# Designing a minibinder for an HK97 gp10 family phage protein

Target, an HK97 gp10 family phage protein from Bacillota (possibly one domain of it): MFDGLDEWEKELMDVIQTDFPREFERLVIDLASELHEQVTGRTPVDTSNLQTNWKIGKIVKKGRDYYIQVFNNTEYAEHVEFGHRKKNSEEIVPGAHMMEISLAVLDARLPIYLQDWLSVFLDEHF

Starting binder: QYWIRIKFPADIFEYYLFLAIAKIKGNPELLKSLKERKEEIKEKFSKYEGIKNFFKFLLKFIED

Here is the predicted structure of the unmutated complex.
Amino acid sequence: MFDGLDEWEKELMDVIQTDFPREFERLVIDLASELHEQVTGRTPVDTSNLQTNWKIGKIVKKGRDYYIQVFNNTEYAEHVEFGHRKKNSEEIVPGAHMMEISLAVLDARLPIYLQDWLSVFLDEHF
Amino acid sequence: QYWIRIKFPADIFEYYLFLAIAKIKGNPELLKSLKERKEEIKEKFSKYEGIKNFFKFLLKFIED
């Protein structure tokens, strides 16, 4: 498809093919780190064990897809997210939806983040 | 234990890089070649969750 490209275009495509996996891993990690920061900031402060237990998993690659997890090992994380009944009470605590809101914010900001990622990629390689 | 797994299709982001660079460097043949793939991109990635706003941005970016 790219036959007939001039020399600078061939160099550009070589840089992209050589450096894209590393730079895309950086992007994936940066996006997961942003999500982690957002969800941590939205986690109710009176659950400090929950707030301090958000973690970022390792990247898993399957074909051309990259996967990463943001997770919490506390046993009550899902109850705080979606809502629950207080122990020995009829009181219902509504869900905080800290992950749901954080994911929506991340999606809304993606075009900005990806334009910034492009700018950094160009500055570092061109 | 509670987790969310995010899926990032590398191909669409690589395509974005090629398209953006073709626009910046002003390469009409590369840009034409990339724009001819618009329907392939739409078919392959229109249903990806978690990147909807990027995908909408990309489709407009192809047309610009």
């Amino acid at each position: 498809m790219f036959d007939g490209l001039d020399e600078w275009e061939k160099e550009l495509m070589d840089v992209i093919q050589t450096d894209f996996p590393r730079e895309f891993e950086r992007l994936v990690i940066d996006l997961a780190s942003e999500l982690h920061e957002q969800v941590t900031g939205r986690t109710p402060v009176d659950t400090s064990n929950l707030q301090t237990n958000w973690k970022i998993g390792k990247i898993v690659k399957k074909g051309r897809d990259y996967y990463i997890q943001v997770f919490n090992n506390t046993e009550y994380a899902e109850h705080v997210e979606f809502g629950h009944r207080k122990k020995n009470s009829e009181e219902i605590v509504p869900g905080a939806h800290m992950m749901e809101i954080s994911l929506a914010v991340l999606d809304a900001r993606l075009p900005i983040y990806l334009q910034d990622w492009l700018s950094v990629f160009l500055d570092e390689h061109f | 234990q509670y987790w969310i797994r995010i899926k990032f299709p590398a191909d669409i982001f690589e395509y974005y890089l090629f398209l953006a660079i073709a626009k910046i460097k002003g390469n009409p043949e590369l840009l034409k070649s990339l724009k001819e793939r618009k329907e392939e991109i739409k078919e392959k990635f229109s249903k990806y969750e978690g990147i909807k706003n990027f995908f909408k941005f990309l489709l407009k970016f192809i047309e610009d």

All structures and binding effects here are predicted by computer, not measured in a laboratory.

## The binder's strand and the helices beside it

Is the binder predicted to weaken with phenylalanine 8 to tryptophan, alanine 10 to leucine, phenylalanine 54 to arginine and phenylalanine 57 to tryptophan? In the starting binder, the parent for now, Phe8 and Ala10 flank target Phe24, while Phe54 and Phe57 lie along the target's Leu110–Gln115 stretch.

Prediction: yes, weaker. Trp8 additionally reaches target Leu106 and Leu110. Arg54 forms a salt bridge with target Asp107 but leaves Leu114, so a charge on this oily surface may be the cost.

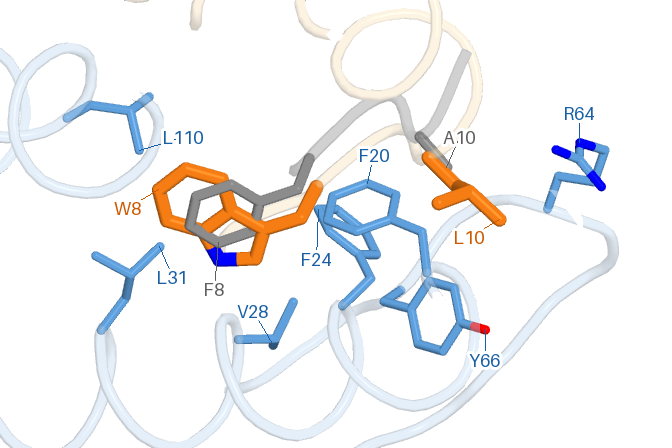
Phenylalanine 8 to tryptophan and alanine 10 to leucine near target Phe20, Phe24 and Leu31, with old side chains gray, new ones orange and target residues blue. Only one of the repeated predictions is pictured each time, with dashes for its possible hydrogen bonds; the text follows the consensus of the predictions, so the two can differ.

Would arginine 5 to valine, isoleucine 6 to tryptophan, tyrosine 16 to asparagine and glycine 50 to lysine hurt predicted binding? Arg5 rests on target Tyr67 and Gln69, Ile6 on Leu35, and Tyr16 on Leu114 and Leu118; Gly50 only grazes the target.

Prediction: yes, badly. Trp6 reaches more target leucines, but Asn16 makes no lasting contact. Uncovering hydrophobic surface may outweigh the added bulk.

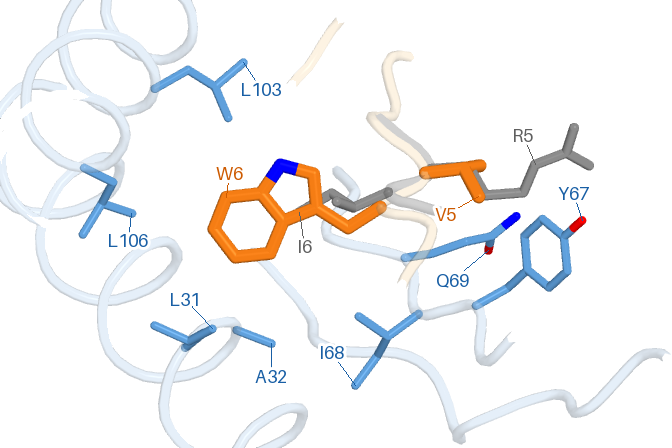
Isoleucine 6 to tryptophan and arginine 5 to valine, with target Leu31, Tyr67, Gln69 and Leu103.

What is the predicted verdict on lysine 7 to glycine, glutamate 14 to tyrosine, alanine 20 to tyrosine and leucine 30 to phenylalanine? Lys7 and Glu14 form salt bridges with target Asp65 and Arg64. Ala20 touches target Leu118, and Leu30 has no steady partner.

Prediction: unfavorable, with much weaker binding. Both salt bridges vanish, and flexible glycine may also loosen the binder's strand.

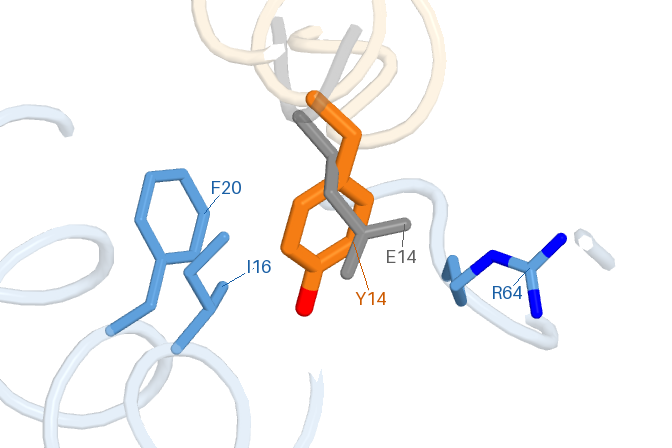
Glutamate 14 to tyrosine beside target Ile16, Phe20 and Arg64.

Do tyrosine 2 to lysine, tyrosine 16 to leucine, leucine 30 to phenylalanine and phenylalanine 54 to leucine give better predicted affinity than the parent's? Tyr2 nestles among target Trp54, Ala77, Glu81, Phe82 and Met99, with a backbone hydrogen bond to Asn72. Tyr16 and Phe54 share target Leu114; Leu30 is free.

Prediction: no, poorer affinity. Lys2 abandons the pocket, and neither new leucine holds target Leu114. Phe30 finds target Trp8 and Leu12, apparently too little compensation.

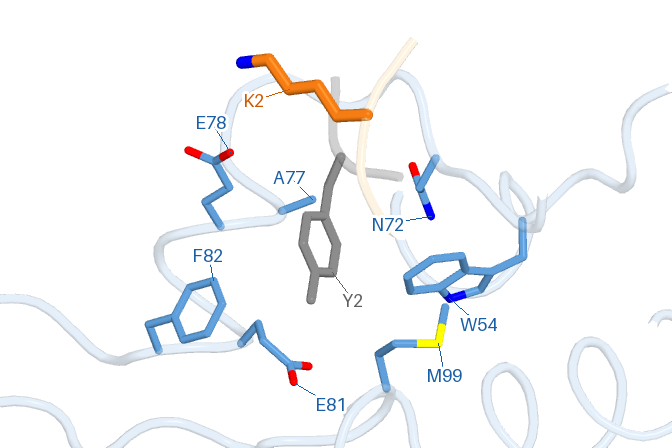
Tyrosine 2 to lysine, with target Trp54, Glu81, Phe82 and Met99.

Is binding predicted to weaken with tyrosine 2 to leucine, isoleucine 4 to leucine, phenylalanine 13 to leucine and isoleucine 21 to phenylalanine? Beside Tyr2's pocket, Ile4 meets target Met99 and Leu103. Phe13 touches target Phe20, Phe24, Leu27 and Leu114, and Ile21 touches Leu12, Ile16 and Leu122.

Prediction: yes, much weaker. Leu4 keeps the same partners, but Leu2 loses target Trp54 and Met99, and Leu13 loses Leu27 and Leu114. Leucine may underfill both aromatic sites.

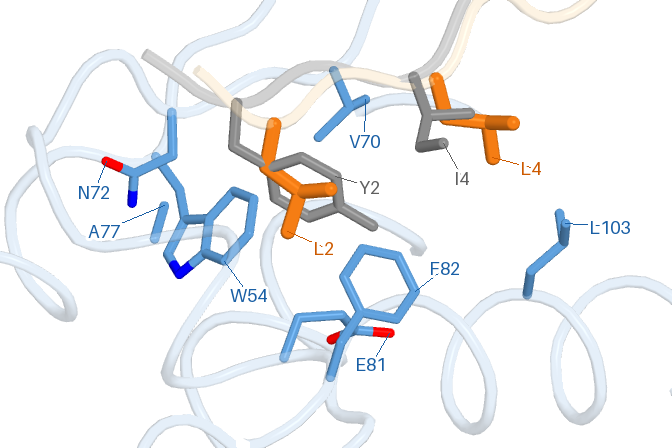
Tyrosine 2 to leucine and isoleucine 4 to leucine, with target Trp54, Val70, Phe82 and Leu103.

## Helix packing and the rim

Would phenylalanine 18 to isoleucine, alanine 20 to methionine, isoleucine 51 to proline and phenylalanine 57 to methionine hurt predicted binding? In that order, the old residues touch target Met13 and Ile16; Leu118; Leu110; and Pro111 and Gln115.

Prediction: yes, it should hurt. Ile18 shifts to target Leu12 and Met20 to Leu122, while binder Asp11 loses its salt bridge to target Arg64. The binder's first helix may sit less comfortably.

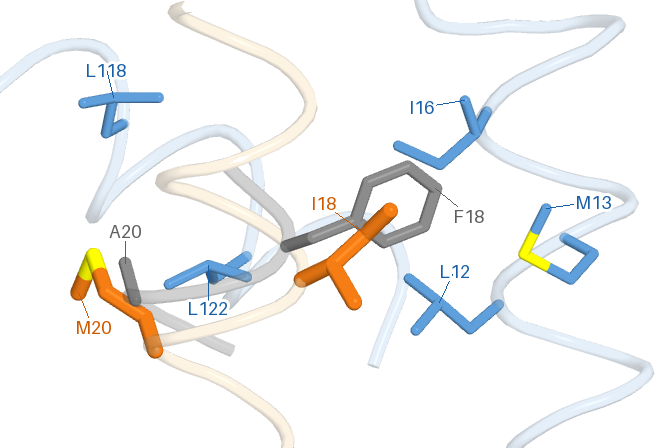
Phenylalanine 18 to isoleucine and alanine 20 to methionine, with target Leu12, Ile16, Leu118 and Leu122.

What is the predicted verdict on glutamine 1 to asparagine, proline 9 to tyrosine, asparagine 27 to lysine and phenylalanine 57 to threonine? Gln1 and Asn27 hydrogen-bond to target Asn73 and Glu9, respectively. Pro9 brushes the target, and Phe57 covers its Pro111 and Gln115.

Prediction: strongly unfavorable. Both hydrogen bonds go, and small Thr57 retains only target Pro111. The losses may add up, though no swap is isolated.

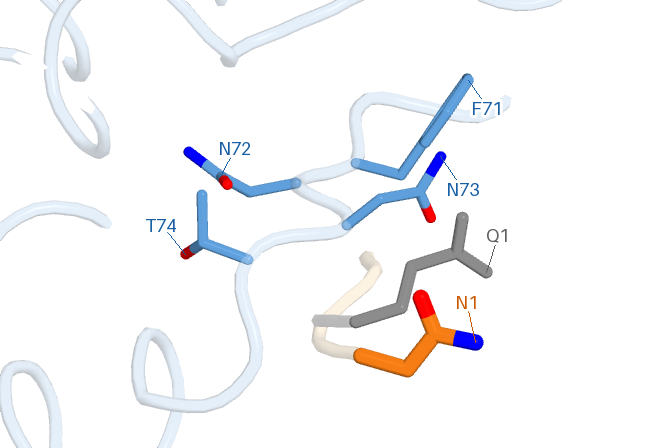
Glutamine 1 to asparagine near target Asn72, Asn73 and Thr74.

Does phenylalanine 13 to tryptophan alone improve predicted affinity over the parent? Phe13 sits amid target Phe20, Phe24, Leu27 and Leu114.

Prediction: no, far poorer affinity. Trp13 loses target Phe20, as does binder Ala10, and binder Asp11's salt bridge to target Arg64 breaks. The larger ring probably displaces the start of the binder's helix.

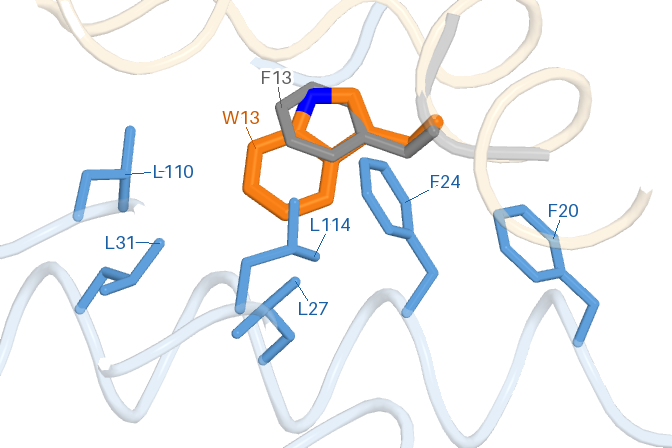
Phenylalanine 13 to tryptophan among target Phe20, Phe24, Leu27 and Leu114.

Is the binder predicted to weaken with isoleucine 6 to leucine, alanine 10 to leucine, isoleucine 24 to arginine and glycine 50 to leucine? Ile6 touches target Leu35, and Ala10 touches Phe20, Phe24, Arg64 and Tyr66. Ile24 and Gly50 hardly reach the target.

Prediction: no, it binds more strongly, and this variant becomes the parent with all four swaps. Leu6 adds packing against target Ala32 and Ile68, Leu10 keeps alanine's partners, and Leu50 makes only slight contact. Arg24 gains a hydrogen bond to target Ser119 and a salt bridge to Asp123. Better filling and charge pairing plausibly help, but no swap can claim the credit; Leu10 also appeared in the first, weaker variant.

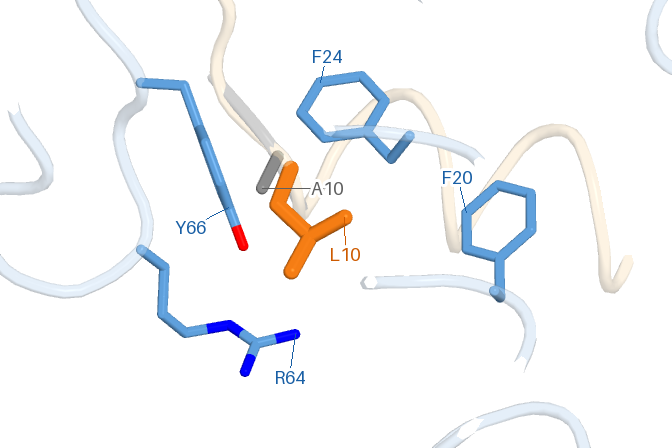
Alanine 10 to leucine among target Phe20, Phe24, Arg64 and Tyr66.

Would glutamine 1 to aspartate hurt the new parent's predicted binding? Gln1 hydrogen-bonds to target Asn73.

Prediction: no, likely no real effect, and the parent stays. Asp1 still touches target Asn73 without the hydrogen bond, suggesting that this terminal bond contributes little.

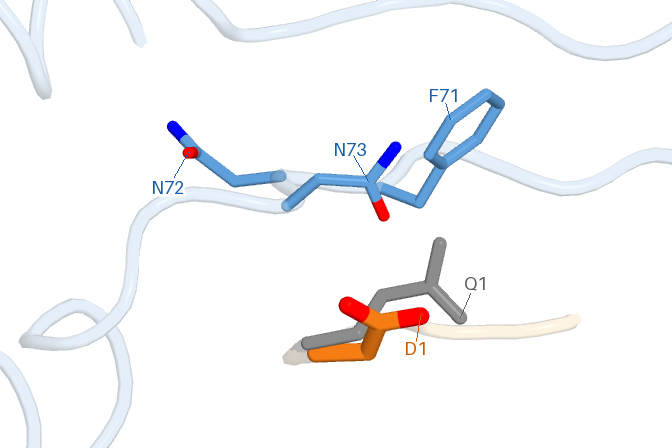
Glutamine 1 to aspartate beside target Phe71, Asn72 and Asn73.

## The Leu114 patch and the ends of the binder's strand

What is the predicted verdict on phenylalanine 54 to tyrosine? Phe54, in the binder's third helix, rests against target Leu114.

Prediction: unfavorable, with much weaker binding. Tyr54 keeps that contact, but binder Tyr16 loses it, and binder Lys52 loses its backbone hydrogen bond to target Asp107. The added hydroxyl may be hard to accommodate in nonpolar surroundings.

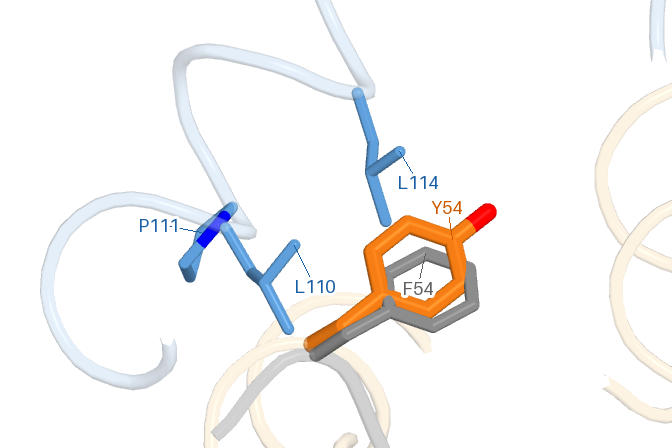
Phenylalanine 54 to tyrosine near target Leu110, Pro111 and Leu114.

Does proline 9 to asparagine give better predicted affinity than the parent's? Pro9, ending the binder's strand, only skims target Phe24, Arg64 and Asp65.

Prediction: no, about equal, so Pro9 stays. Asn9 and binder Tyr48 gain hydrogen bonds to target Asp65. Such bonds may merely replace those made with water.

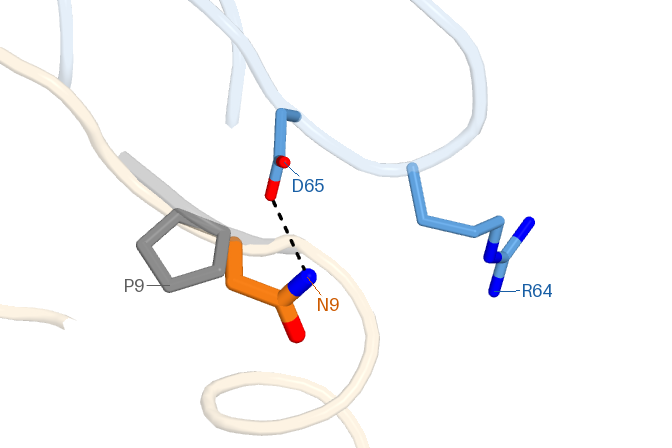
Proline 9 to asparagine beside target Arg64 and Asp65.

Is binding predicted to weaken with isoleucine 4 to aspartate, arginine 5 to histidine, leucine 10 to proline and lysine 52 to serine? Ile4, Leu10 and Lys52 make backbone hydrogen bonds to target Val70, Arg64 and Asp107, respectively. Arg5 lies on target Tyr67 and Gln69.

Prediction: yes, much weaker. Asp4 loses its backbone bond and its packing on target Met99 and Leu103. Pro10, lacking an amide hydrogen, loses the Arg64 bond. Disrupted strand pairing probably outweighs Ser52's extra bond to target Asp107.

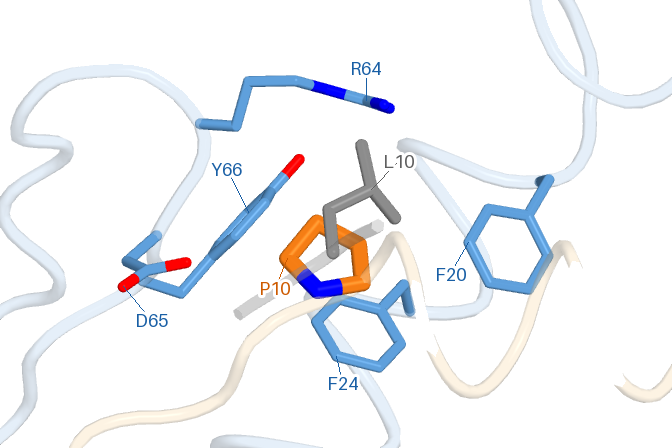
Leucine 10 to proline, with target Phe20, Phe24, Arg64 and Tyr66.

Would glutamine 1 to serine, tyrosine 2 to asparagine, phenylalanine 13 to lysine and isoleucine 21 to phenylalanine hurt predicted binding? Gln1 meets target Asn73, Tyr2 and Phe13 occupy their hydrophobic sites, and Ile21 now touches target Trp8, Leu122 and Phe126.

Prediction: yes, severely. The modelled placement is too uncertain to read contacts from. Replacing two aromatic anchors with polar or charged residues is a plausible cause.

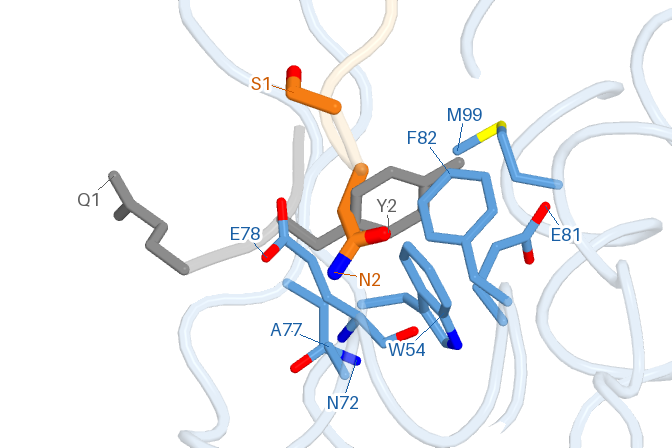
Tyrosine 2 to asparagine and glutamine 1 to serine, with target Trp54, Asn72 and Phe82.

What is the predicted verdict on phenylalanine 54 to glutamine? The parent's ring lies on target Leu114.

Prediction: strongly unfavorable. Gln54 touches target Leu110 and Leu114, yet binder Lys52 and Asn53 lose backbone hydrogen bonds to target Asp107. As with tyrosine, a polar group here seems to unsettle the helix.

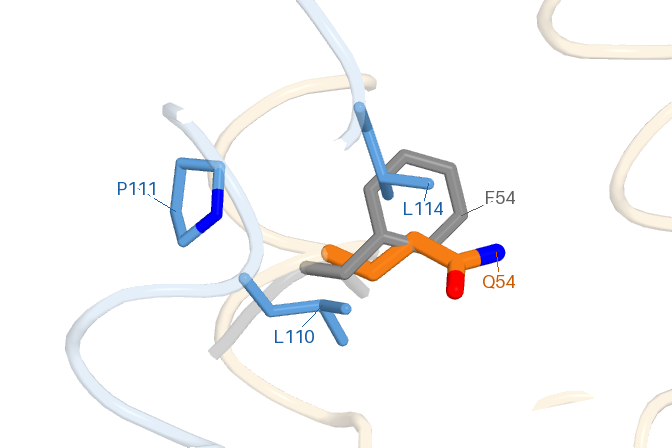
Phenylalanine 54 to glutamine near target Leu110, Pro111 and Leu114.

Does isoleucine 51 to phenylalanine improve predicted affinity over the parent? Ile51, in the loop before the binder's third helix, only grazes target Asp107 and Leu110.

Prediction: yes, better affinity, and the swap is kept. Phe51 settles against target Leu110 and Leu114, and binder Phe13 gains target Trp117. Although binder Tyr16 loses target Leu114, the new ring probably fills hydrophobic space that isoleucine left open.

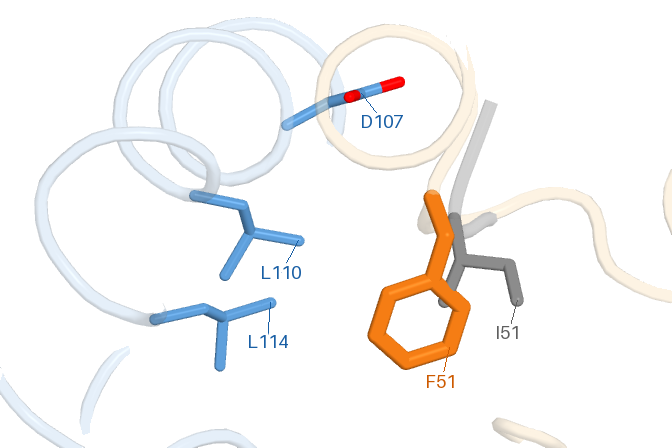
Isoleucine 51 to phenylalanine beside target Asp107, Leu110 and Leu114.

## What this target wants

The best design carries Leu6, Leu10, Arg24, Leu50 and Phe51. Its modelled interface is confident, and it is predicted to bind far better than the start.

Final binder: QYWIRLKFPLDIFEYYLFLAIAKRKGNPELLKSLKERKEEIKEKFSKYELFKNFFKFLLKFIED

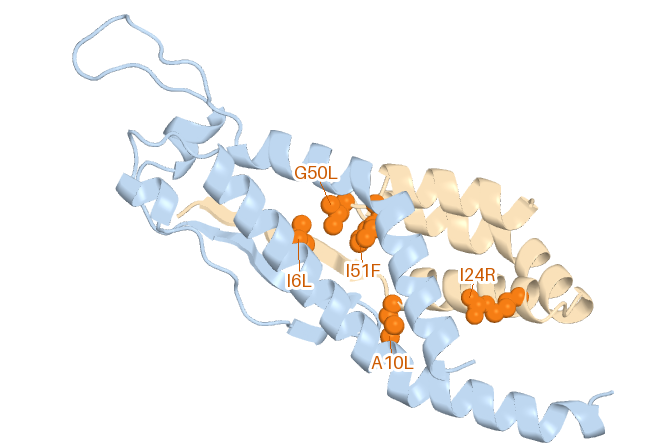
The final complex, with the target pale blue, the binder pale orange and side chains that differ from the start as orange spheres.

The predictions favor a binder strand that pairs with the target's Tyr66–Asn72 strand and presents hydrophobic side chains: Tyr2 toward target Trp54 and Phe82, Ile4 toward Met99 and Leu103, Leu6 toward Leu35, and Phe8 toward Phe24 and Leu31. The clearest evidence, from single swaps, favors phenylalanine at binder positions 13, 51 and 54, around target Leu114.

The better-predicted designs also hold complementary charges, with binder Lys7 facing target Asp65, Asp11 and Glu14 facing Arg64, and Arg24 facing Asp123, though none was tested alone. Binder positions 1 and 9 tolerate the polar swaps tried singly.

The predictions argue against a larger ring at binder position 13 and polar groups at 54. Less directly, they discourage losing the ring at 2, a charge at 4, glycine at 7 and proline at 10.